# Mutating a minibinder against GcrA

The target is the GcrA cell cycle regulator from Acetobacter.

Target sequence: MSRRNEWTPEDDSAVAAGVLSGRTAREIGEGIGRTHRAVSVRITHLRKAGSIPKVNITSAEIAAQEAVEERKRWKRAKKRAFADKCRLDAKGPSYAARMLGCSVREVRELLAECRKLKEQDAWKDKRTRSCSRCHKVFTTPHKCRFLCDSCNSYASSMGW

Starting binder sequence: KFDFDDILDDLSIAIDILLDDNEDLQVPLTRKIRRIRRQEGDDGNSEDRISYIVQSFKALFSAIASNLPSKQRRRVQSVFSTPLSALYDEKDKK

A model of the two together, with the target as the first chain:
Amino acid sequence: MSRRNEWTPEDDSAVAAGVLSGRTAREIGEGIGRTHRAVSVRITHLRKAGSIPKVNITSAEIAAQEAVEERKRWKRAKKRAFADKCRLDAKGPSYAARMLGCSVREVRELLAECRKLKEQDAWKDKRTRSCSRCHKVFTTPHKCRFLCDSCNSYASSMGW
Amino acid sequence: KFDFDDILDDLSIAIDILLDDNEDLQVPLTRKIRRIRRQEGDDGNSEDRISYIVQSFKALFSAIASNLPSKQRRRVQSVFSTPLSALYDEKDKK
């Protein structure tokens, strides 16, 4: 008898695809010429190796879970933007809390997140400059900053 | 100074957020909000315009709230009453 009992990468790929498509071990085995028992044992090995998820979950279920998480992030982003709009319009946190149906504490958390995200975005575009006064090289996220920290502090103390 | 366009913008955003949280709502809010804005721009009398906007908000609230459980109804009521309170305070300054 031949050495046809060895598992090939093609067979492993077919098993993984079948599991993620929601197929049974019998259905997978029919497609690759293996018994459902052999397929079940191989599925266990592939899960231990990390080639497929340890839980019985399909690619469609994974995509659904990711869509739910993305929707939650999008909903919170809308709330952050509204809280920041209310702050910029000087309407106060109580107004934003009533409109959002949440507490003033939640509004303040949304605003803290908004500041953190704005700071992160500013540092993506950080730039290297020579100080206009002392000529030392420094970095800044601000488009209109042309003095290093110490020269900027000096100018402020002189009333300029 | 009281700004109707700013109030309608805030209401539109808050209703959008409310709809995201409550997928069961079946009200075509975009059309109703557009109708409110169109009537506001053409009104020559500020008292009639305020009355029309208040009635339009009440009708929109009734359409959204009519089939909601009491907890969600209170949230919708809070969303709508906040701009109406601002309108009320503006009328009291006459």
């Amino acid at each position: 008898m031949s050495r046809r009992n060895e598992w090939t990468p093609e067979d492993d790929s077919a098993v993984a695809a079948g599991v993620l498509s929601g197929r049974t071990a019998r259905e997978i085995g029919e497609g690759i010429g293996r018994t459902h028992r052999a397929v079940s044992v191989r599925i266990t090995h592939l899960r231990k190796a990390g080639s497929i998820p340890k839980v019985n979950i399909t690619s469609a279920e994974i995509a659904a879970q990711e869509a739910v998480e993305e929707r939650k992030r999008w909903k919170r982003a809308k709330k952050r933007a509204f809280a920041d709009k209310c702050r910029l319009d000087a309407k106060g946190p109580s107004y934003a809390a009533r409109m959002l149906g949440c507490s003033v504490r939640e509004v303040r958390e949304l605003l803290a997140e908004c500041r953190k995200l704005k700071e992160q975005d500013a540092w993506k575009d950080k730039r290297t400059r020579s100080c206009s006064r002392c000529h030392k090289v420094f970095t800044t996220p601000h488009k209109c900053r042309f003095l290093c920290d110490s020269c900027n502090s000096y100018a402020s103390s002189m009333g300029w | 100074k009281f700004d109707f366009d700013d109030i309608l913008d805030d209401l539109s955003i808050a209703i959008d957020i409310l709809l995201d949280d409550n997928e069961d709502l079946q009200v075509p809010l975009t059309r109703k909000i557009r109708r409110i804005r169109r009537q506001e721009g053409d009104d020559g009398n500020s008292e009639d315009r305020i009355s029309y906007i208040v009635q339009s908000f009440k009708a929109l609230f009734s359409a959204i709230a009519s089939n909601l459980p009491s907890k969600q109804r209170r949230r919708v009521q809070s969303v709508f009453s906040t701009p109406l309170s601002a309108l009320y305070d503006e009328k009291d300054k006459k």

All structures and binding effects described here are predicted by computation rather than measured.

## Variant 1: I17Q and R75L

What happens with I17Q in the binder's helix 1 and R75L in helix 4?

Result: Predicted affinity decreases sharply from the starting baseline. Binder Ile17 originally rests against target Lys78, Lys79 and Leu100, while binder Arg75 hydrogen-bonds to the Leu100 backbone. Glutamine is more polar and leucine's side chain cannot hydrogen-bond, so either mutation could be responsible.

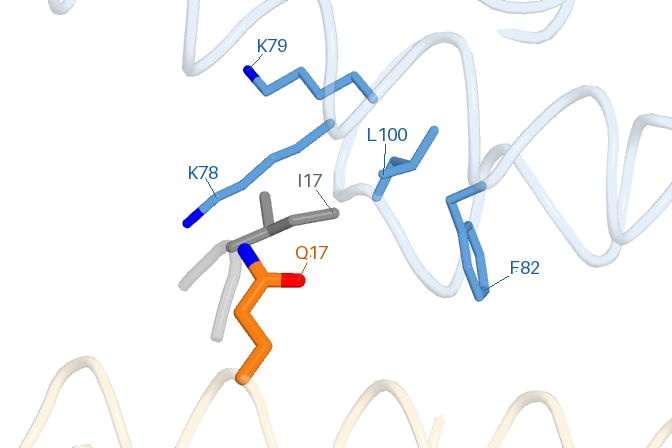
I17Q overlaid on the baseline pose, with the old side chain gray, the new one orange, and target Lys78, Lys79, Phe82 and Leu100 blue. These views use one predicted model apiece and draw its polar contacts as dashes; the text follows the consensus of the predictions, so the two can differ.

## Variant 2: D21K and R75N

How does the loop mutation D21K fare alongside R75N?

Result: The variant scores far below the baseline. Binder Asp21 only grazes target Lys75 and Lys79, but a lysine there may be repelled. Asparagine may also be too short to reach the target backbone as binder Arg75 does.

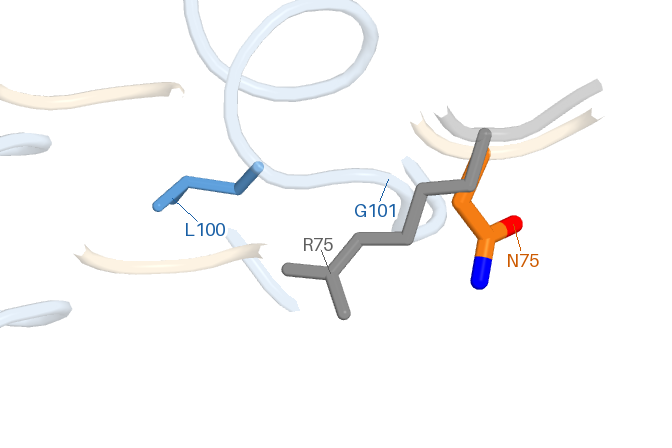
R75N overlaid on the baseline pose, with target Leu100 and Gly101.

## Variant 3: D6R and I13M

What do D6R and I13M do in helix 1?

Result: The predicted effect is negative. Binder Asp6 forms salt bridges with target Lys85 and Lys91, and binder Ile13 lies against target Phe82 and Lys85. Arginine beside two lysines is a plausible cost, though neither mutation is tested alone.

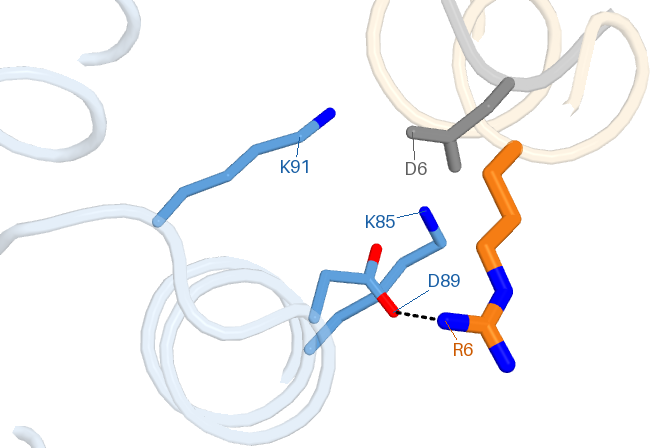
D6R with target Lys85, Asp89 and Lys91.

## Variant 4: D10N and R75K

How does the binder respond to D10N in helix 1 with R75K?

Result: It comes out far behind in the prediction. Binder Asp10 pairs with target Lys85 and Lys91 and hydrogen-bonds to Tyr95. Asparagine removes its charge, while lysine at binder position 75 keeps a charge but changes hydrogen-bonding geometry. Either could matter.

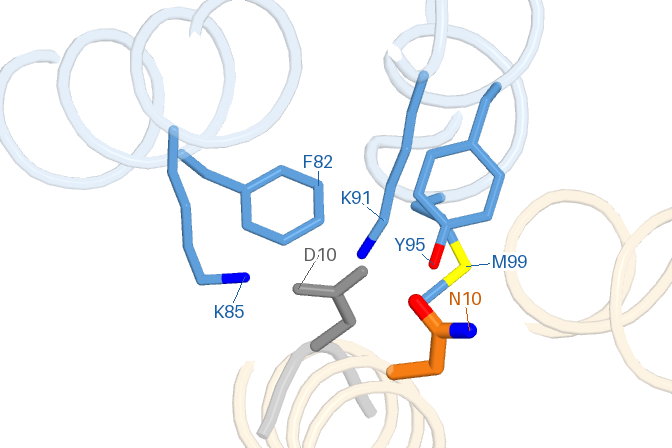
D10N overlaid on the baseline pose, with target Phe82, Lys85, Lys91 and Tyr95.

## Variant 5: D20S and D21E

What follows from D20S and D21E, neighbors in the loop after helix 1?

Result: Predicted affinity decreases greatly. Binder Asp20 makes a salt bridge with target Lys78 and a backbone hydrogen bond to target Lys75. Serine cannot keep the bridge, and the longer glutamate next door may fit the loop poorly.

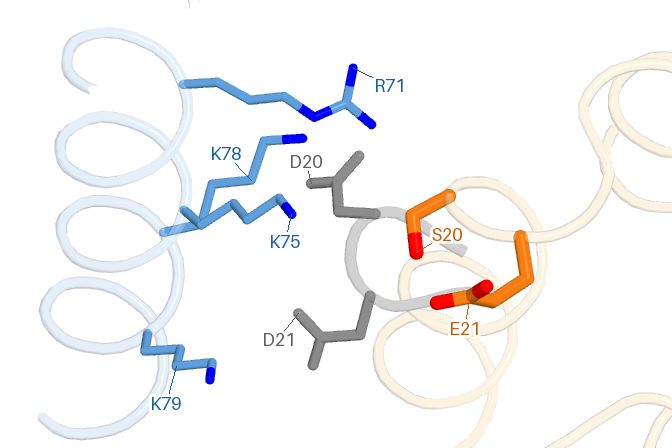
D20S and D21E overlaid on the baseline pose, with target Arg71, Lys75, Lys78 and Lys79.

## Variant 6: D21M and E23Y

Where does D21M, combined with E23Y in helix 2, leave the design?

Result: It scores far below the baseline. Binder Glu23 forms a salt bridge with target Arg71, which tyrosine cannot replace. Removing two acids near this basic surface may weaken the attraction.

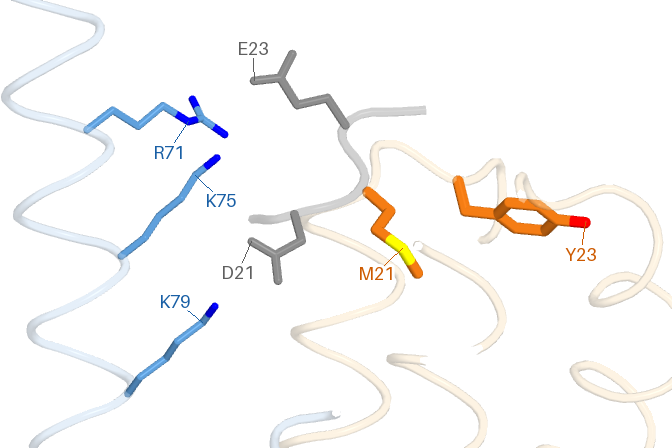
D21M and E23Y overlaid on the baseline pose, with target Arg71, Lys75 and Lys79.

## Variant 7: I13W and D21K

What if I13W accompanies D21K?

Result: The pair is predicted to impair binding severely. Tryptophan may crowd target Phe82 and Lys85, where binder Ile13 sits, and the new lysine may be repelled by target Lys75 and Lys79.

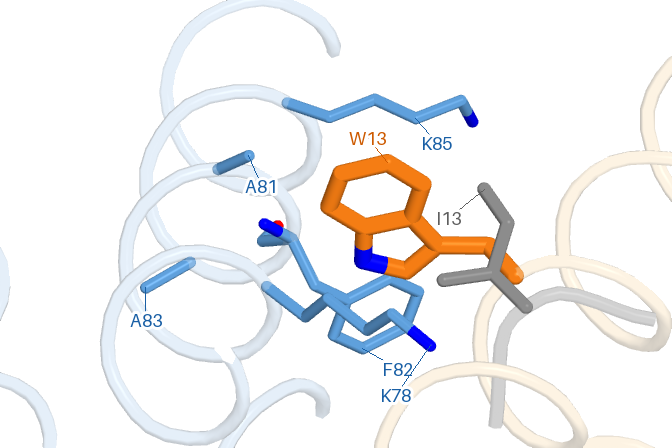
I13W overlaid on the baseline pose, with target Lys78, Ala81, Phe82 and Lys85.

## Variant 8: D20K

What does D20K do on its own?

Result: The predicted effect is strongly negative. A positive side chain replaces the acid paired with target Lys78, probably turning attraction into repulsion.

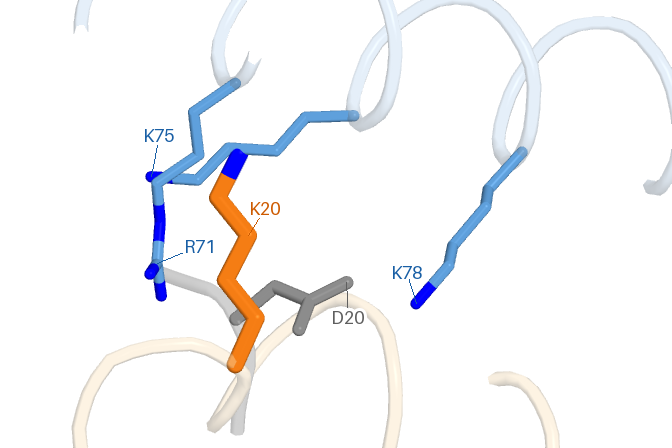
D20K overlaid on the baseline pose, with target Arg71, Lys75 and Lys78.

## Variant 9: P83K

How does P83K in helix 4 compare?

Result: It comes out far behind in the prediction. Binder Pro83 sits against target Met99, and a charged lysine may be a poor partner for that nonpolar side chain.

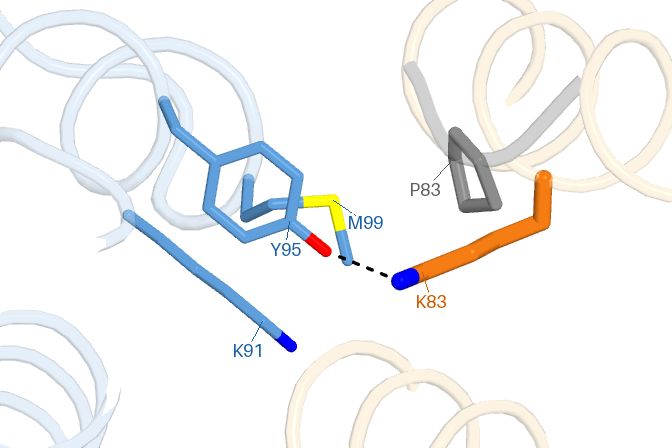
P83K with target Lys91, Tyr95 and Met99.

## Variant 10: L11H

What is the effect of L11H in helix 1?

Result: Predicted affinity decreases steeply. Binder Leu11 only brushes target Met99, so direct contacts do not explain the loss. The leucine may instead support the binder's own fold.

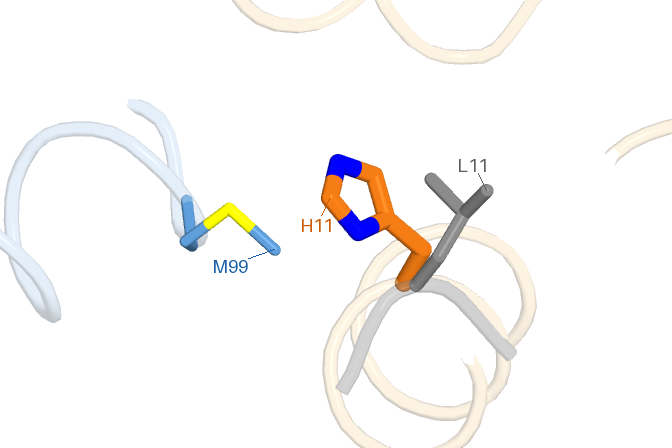
L11H with target Met99.

## Variant 11: D20Y

What happens when D20Y puts an aromatic ring in the loop?

Result: The variant scores far below the baseline. Tyrosine cannot reproduce binder Asp20's salt bridge to target Lys78, and its bulk may displace the loop from target Lys75.

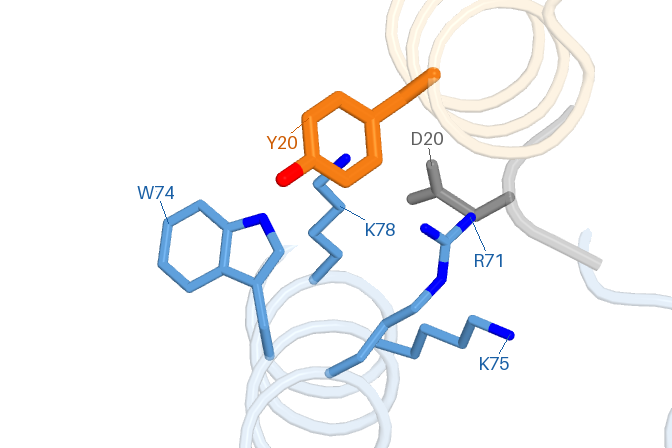
D20Y overlaid on the baseline pose, with target Arg71, Trp74, Lys75 and Lys78.

## Variant 12: D21H

How does D21H fare alone?

Result: It is predicted to impair binding greatly. Binder Asp21's faint contact with target Lys75 and Lys79 explains little, though longer-range attraction or loop shape may matter. Like all the preceding variants, this one has no reliably modelled bound position, so its new contacts are unknown. The starting design remains the baseline.

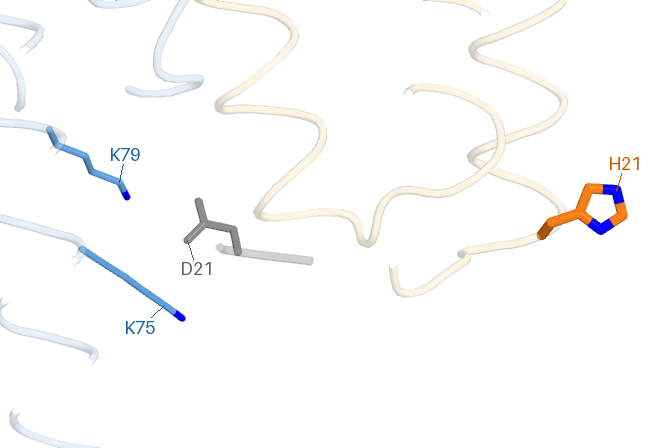
D21H overlaid on the baseline pose, with target Lys75 and Lys79.

## Variant 13: P83F

What does P83F do in helix 4?

Result: Predicted affinity increases greatly, and P83F is carried forward in the new baseline. The contacts do not explain the gain, since phenylalanine only skims target Met99, which proline lay against. Elsewhere, binder Asp21 gains a salt bridge to target Arg71, binder Ile17 leaves target Leu100, and binder Asp20 loses its packing with target Lys75 and its bridge to Lys78.

Replacing proline may make the helix more regular. That cannot be the whole reason, because P83K also removes proline, so a hydrophobic replacement seems to matter.

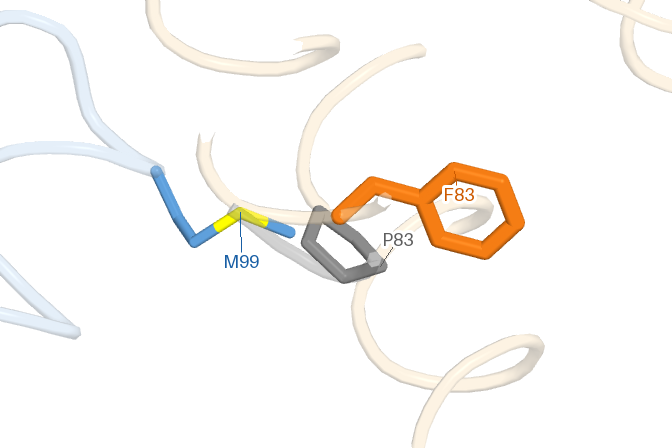
P83F with target Met99.

## Variant 14: D10H and I13M

What comes of pairing D10H with I13M in helix 1?

Result: The variant scores above the baseline, and both mutations are kept. Binder His10 gives up aspartate's salt bridges to target Lys85 and Lys91 but still touches both, along with Phe82. It keeps the hydrogen bond to target Tyr95 and adds one to Asp89, which previously faced a like charge. Binder Met13 retains target Phe82 and Lys85 and also reaches Ala81.

Nearby, binder Asp9 gains a salt bridge to target Lys85, while binder Asp6 loses its bridge to target Lys91. Relieved repulsion and broader packing may both contribute. Since I13M also appears in variant 3, its company seems to matter.

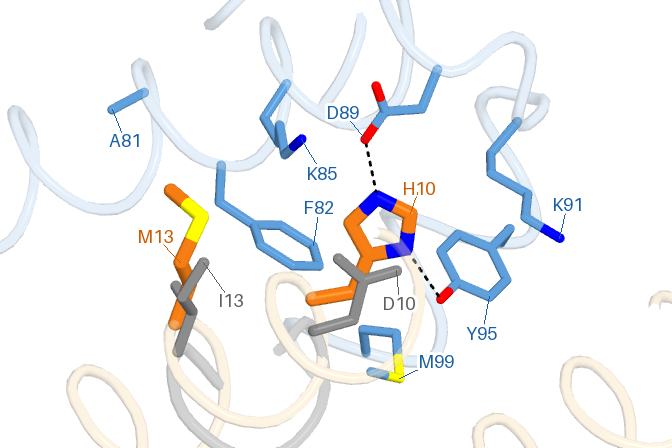
D10H and I13M with target Ala81, Phe82, Lys85, Asp89, Lys91 and Tyr95.

## Variant 15: D16E and L18H

How do D16E and L18H, farther along helix 1, affect the design?

Result: It comes out ahead in the prediction and becomes the baseline. Binder Glu16 keeps aspartate's salt bridge to target Lys78 and, being longer, also reaches Trp74. Where binder Leu18 hardly met target Met99 and Leu100, His18 hydrogen-bonds to the Met99 backbone and lies against Leu100. Either added contact could account for the gain.

Binder Asp20 now pairs with target Lys75 in place of Lys78, a partner that comes and goes between models. Binder Ala14 loses contact with target Met99, and binder Asp21 loses its bridge to target Arg71.

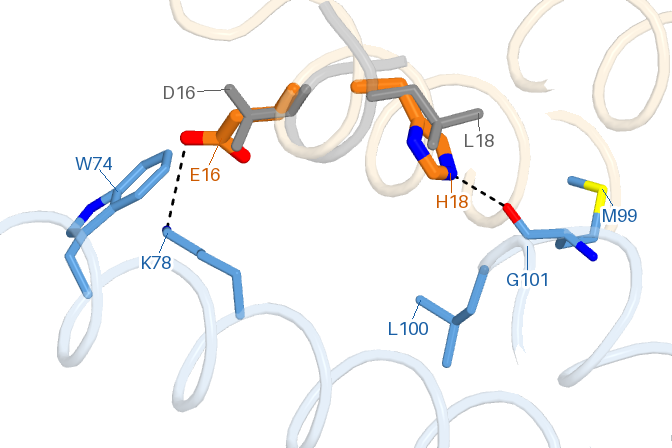
D16E and L18H with target Trp74, Lys78, Met99 and Leu100.

## Variant 16: D6K and E23P

What happens with D6K in helix 1 and E23P in helix 2?

Result: Predicted affinity is about the same, and the baseline stays. Binder Lys6 loses aspartate's bridge to target Lys85 but still touches target Asp89, now without a like charge, so the effects may cancel. Neither glutamate nor proline at binder position 23 holds a steady target contact in this design. Binder Asp20 also loses a backbone hydrogen bond to target Arg71.

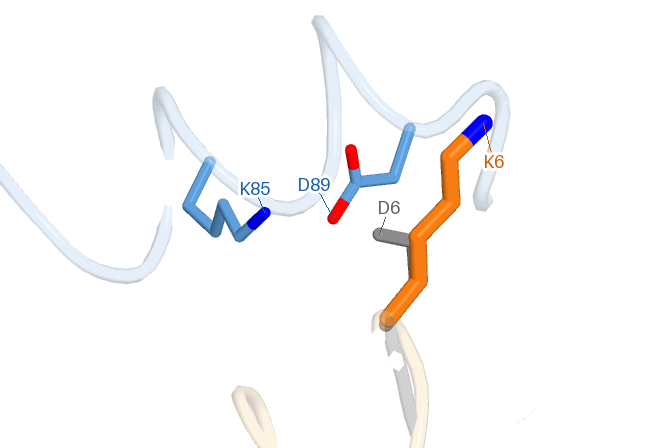
D6K with target Lys85 and Asp89.

## Variant 17: D20S and D42Q

How do the loop mutations D20S and D42Q compare with the baseline?

Result: The variant scores about level, and neither mutation is kept. Binder Ser20 stays against target Trp74 but loses aspartate's salt bridges to target Arg71 and Lys75 and the backbone hydrogen bond to Arg71. Binder position 42 has no lasting target contact before or after.

The contacts do not explain this tolerance. D20S is also part of variant 5, which falls far behind, so either D21E is responsible there or the revised interface depends less on this loop.

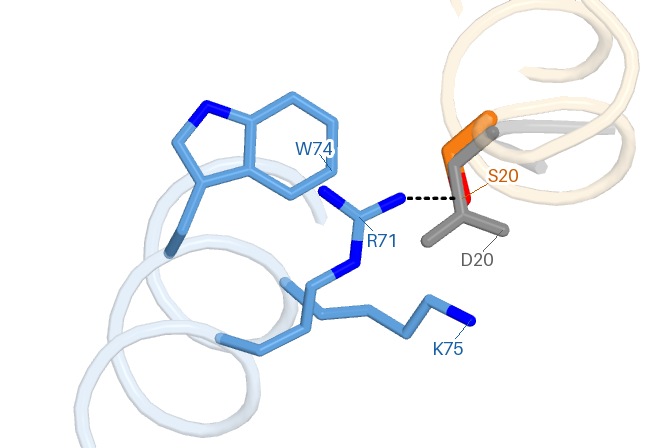
D20S with target Arg71, Trp74 and Lys75.

## The final design

The best design is variant 15, which carries D10H, I13M, D16E, L18H and P83F. It comes out far ahead of the start in the prediction, with a confidently modelled interface.

Final binder sequence: KFDFDDILDHLSMAIEIHLDDNEDLQVPLTRKIRRIRRQEGDDGNSEDRISYIVQSFKALFSAIASNLPSKQRRRVQSVFSTFLSALYDEKDKK

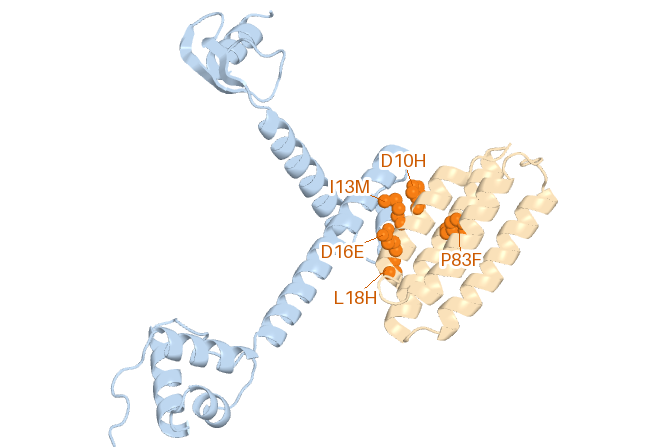
The final complex, with the target pale blue, the binder pale orange and the side chains that differ from the start as orange spheres.

## What this target wants from a binder

The predictions favor a helix 1 that combines acids with close packing. Binder Asp6 and Asp9 meet target Lys85, and binder Glu16 meets target Lys78 and Trp74. Nonpolar binder Met13 covers target Ala81 and Phe82, while binder Ile17 lies along target Lys78 and Lys79. Histidines at binder positions 10 and 18 both pack and hydrogen-bond, the first to target Asp89 and Tyr95 and the second to the Met99 backbone. The helix 1 mutations arrive in pairs, so their separate worth is unknown.

On helix 4, binder Ser78 hydrogen-bonds to the target Arg98 backbone, and binder Val79 and Thr82 rest against target Met99. Phenylalanine at binder position 83 gives the one predicted gain traced to a single mutation, despite little direct contact.

The predictions disfavor lysine at binder position 83, lysine or tyrosine at 20, and histidine at 11 or 21, each tested alone in the starting design. Every replacement of binder Arg75 also falls behind, though always with a second mutation. Acids generally suit this basic surface, but near target Asp89 the predictions also accept side chains without a negative charge.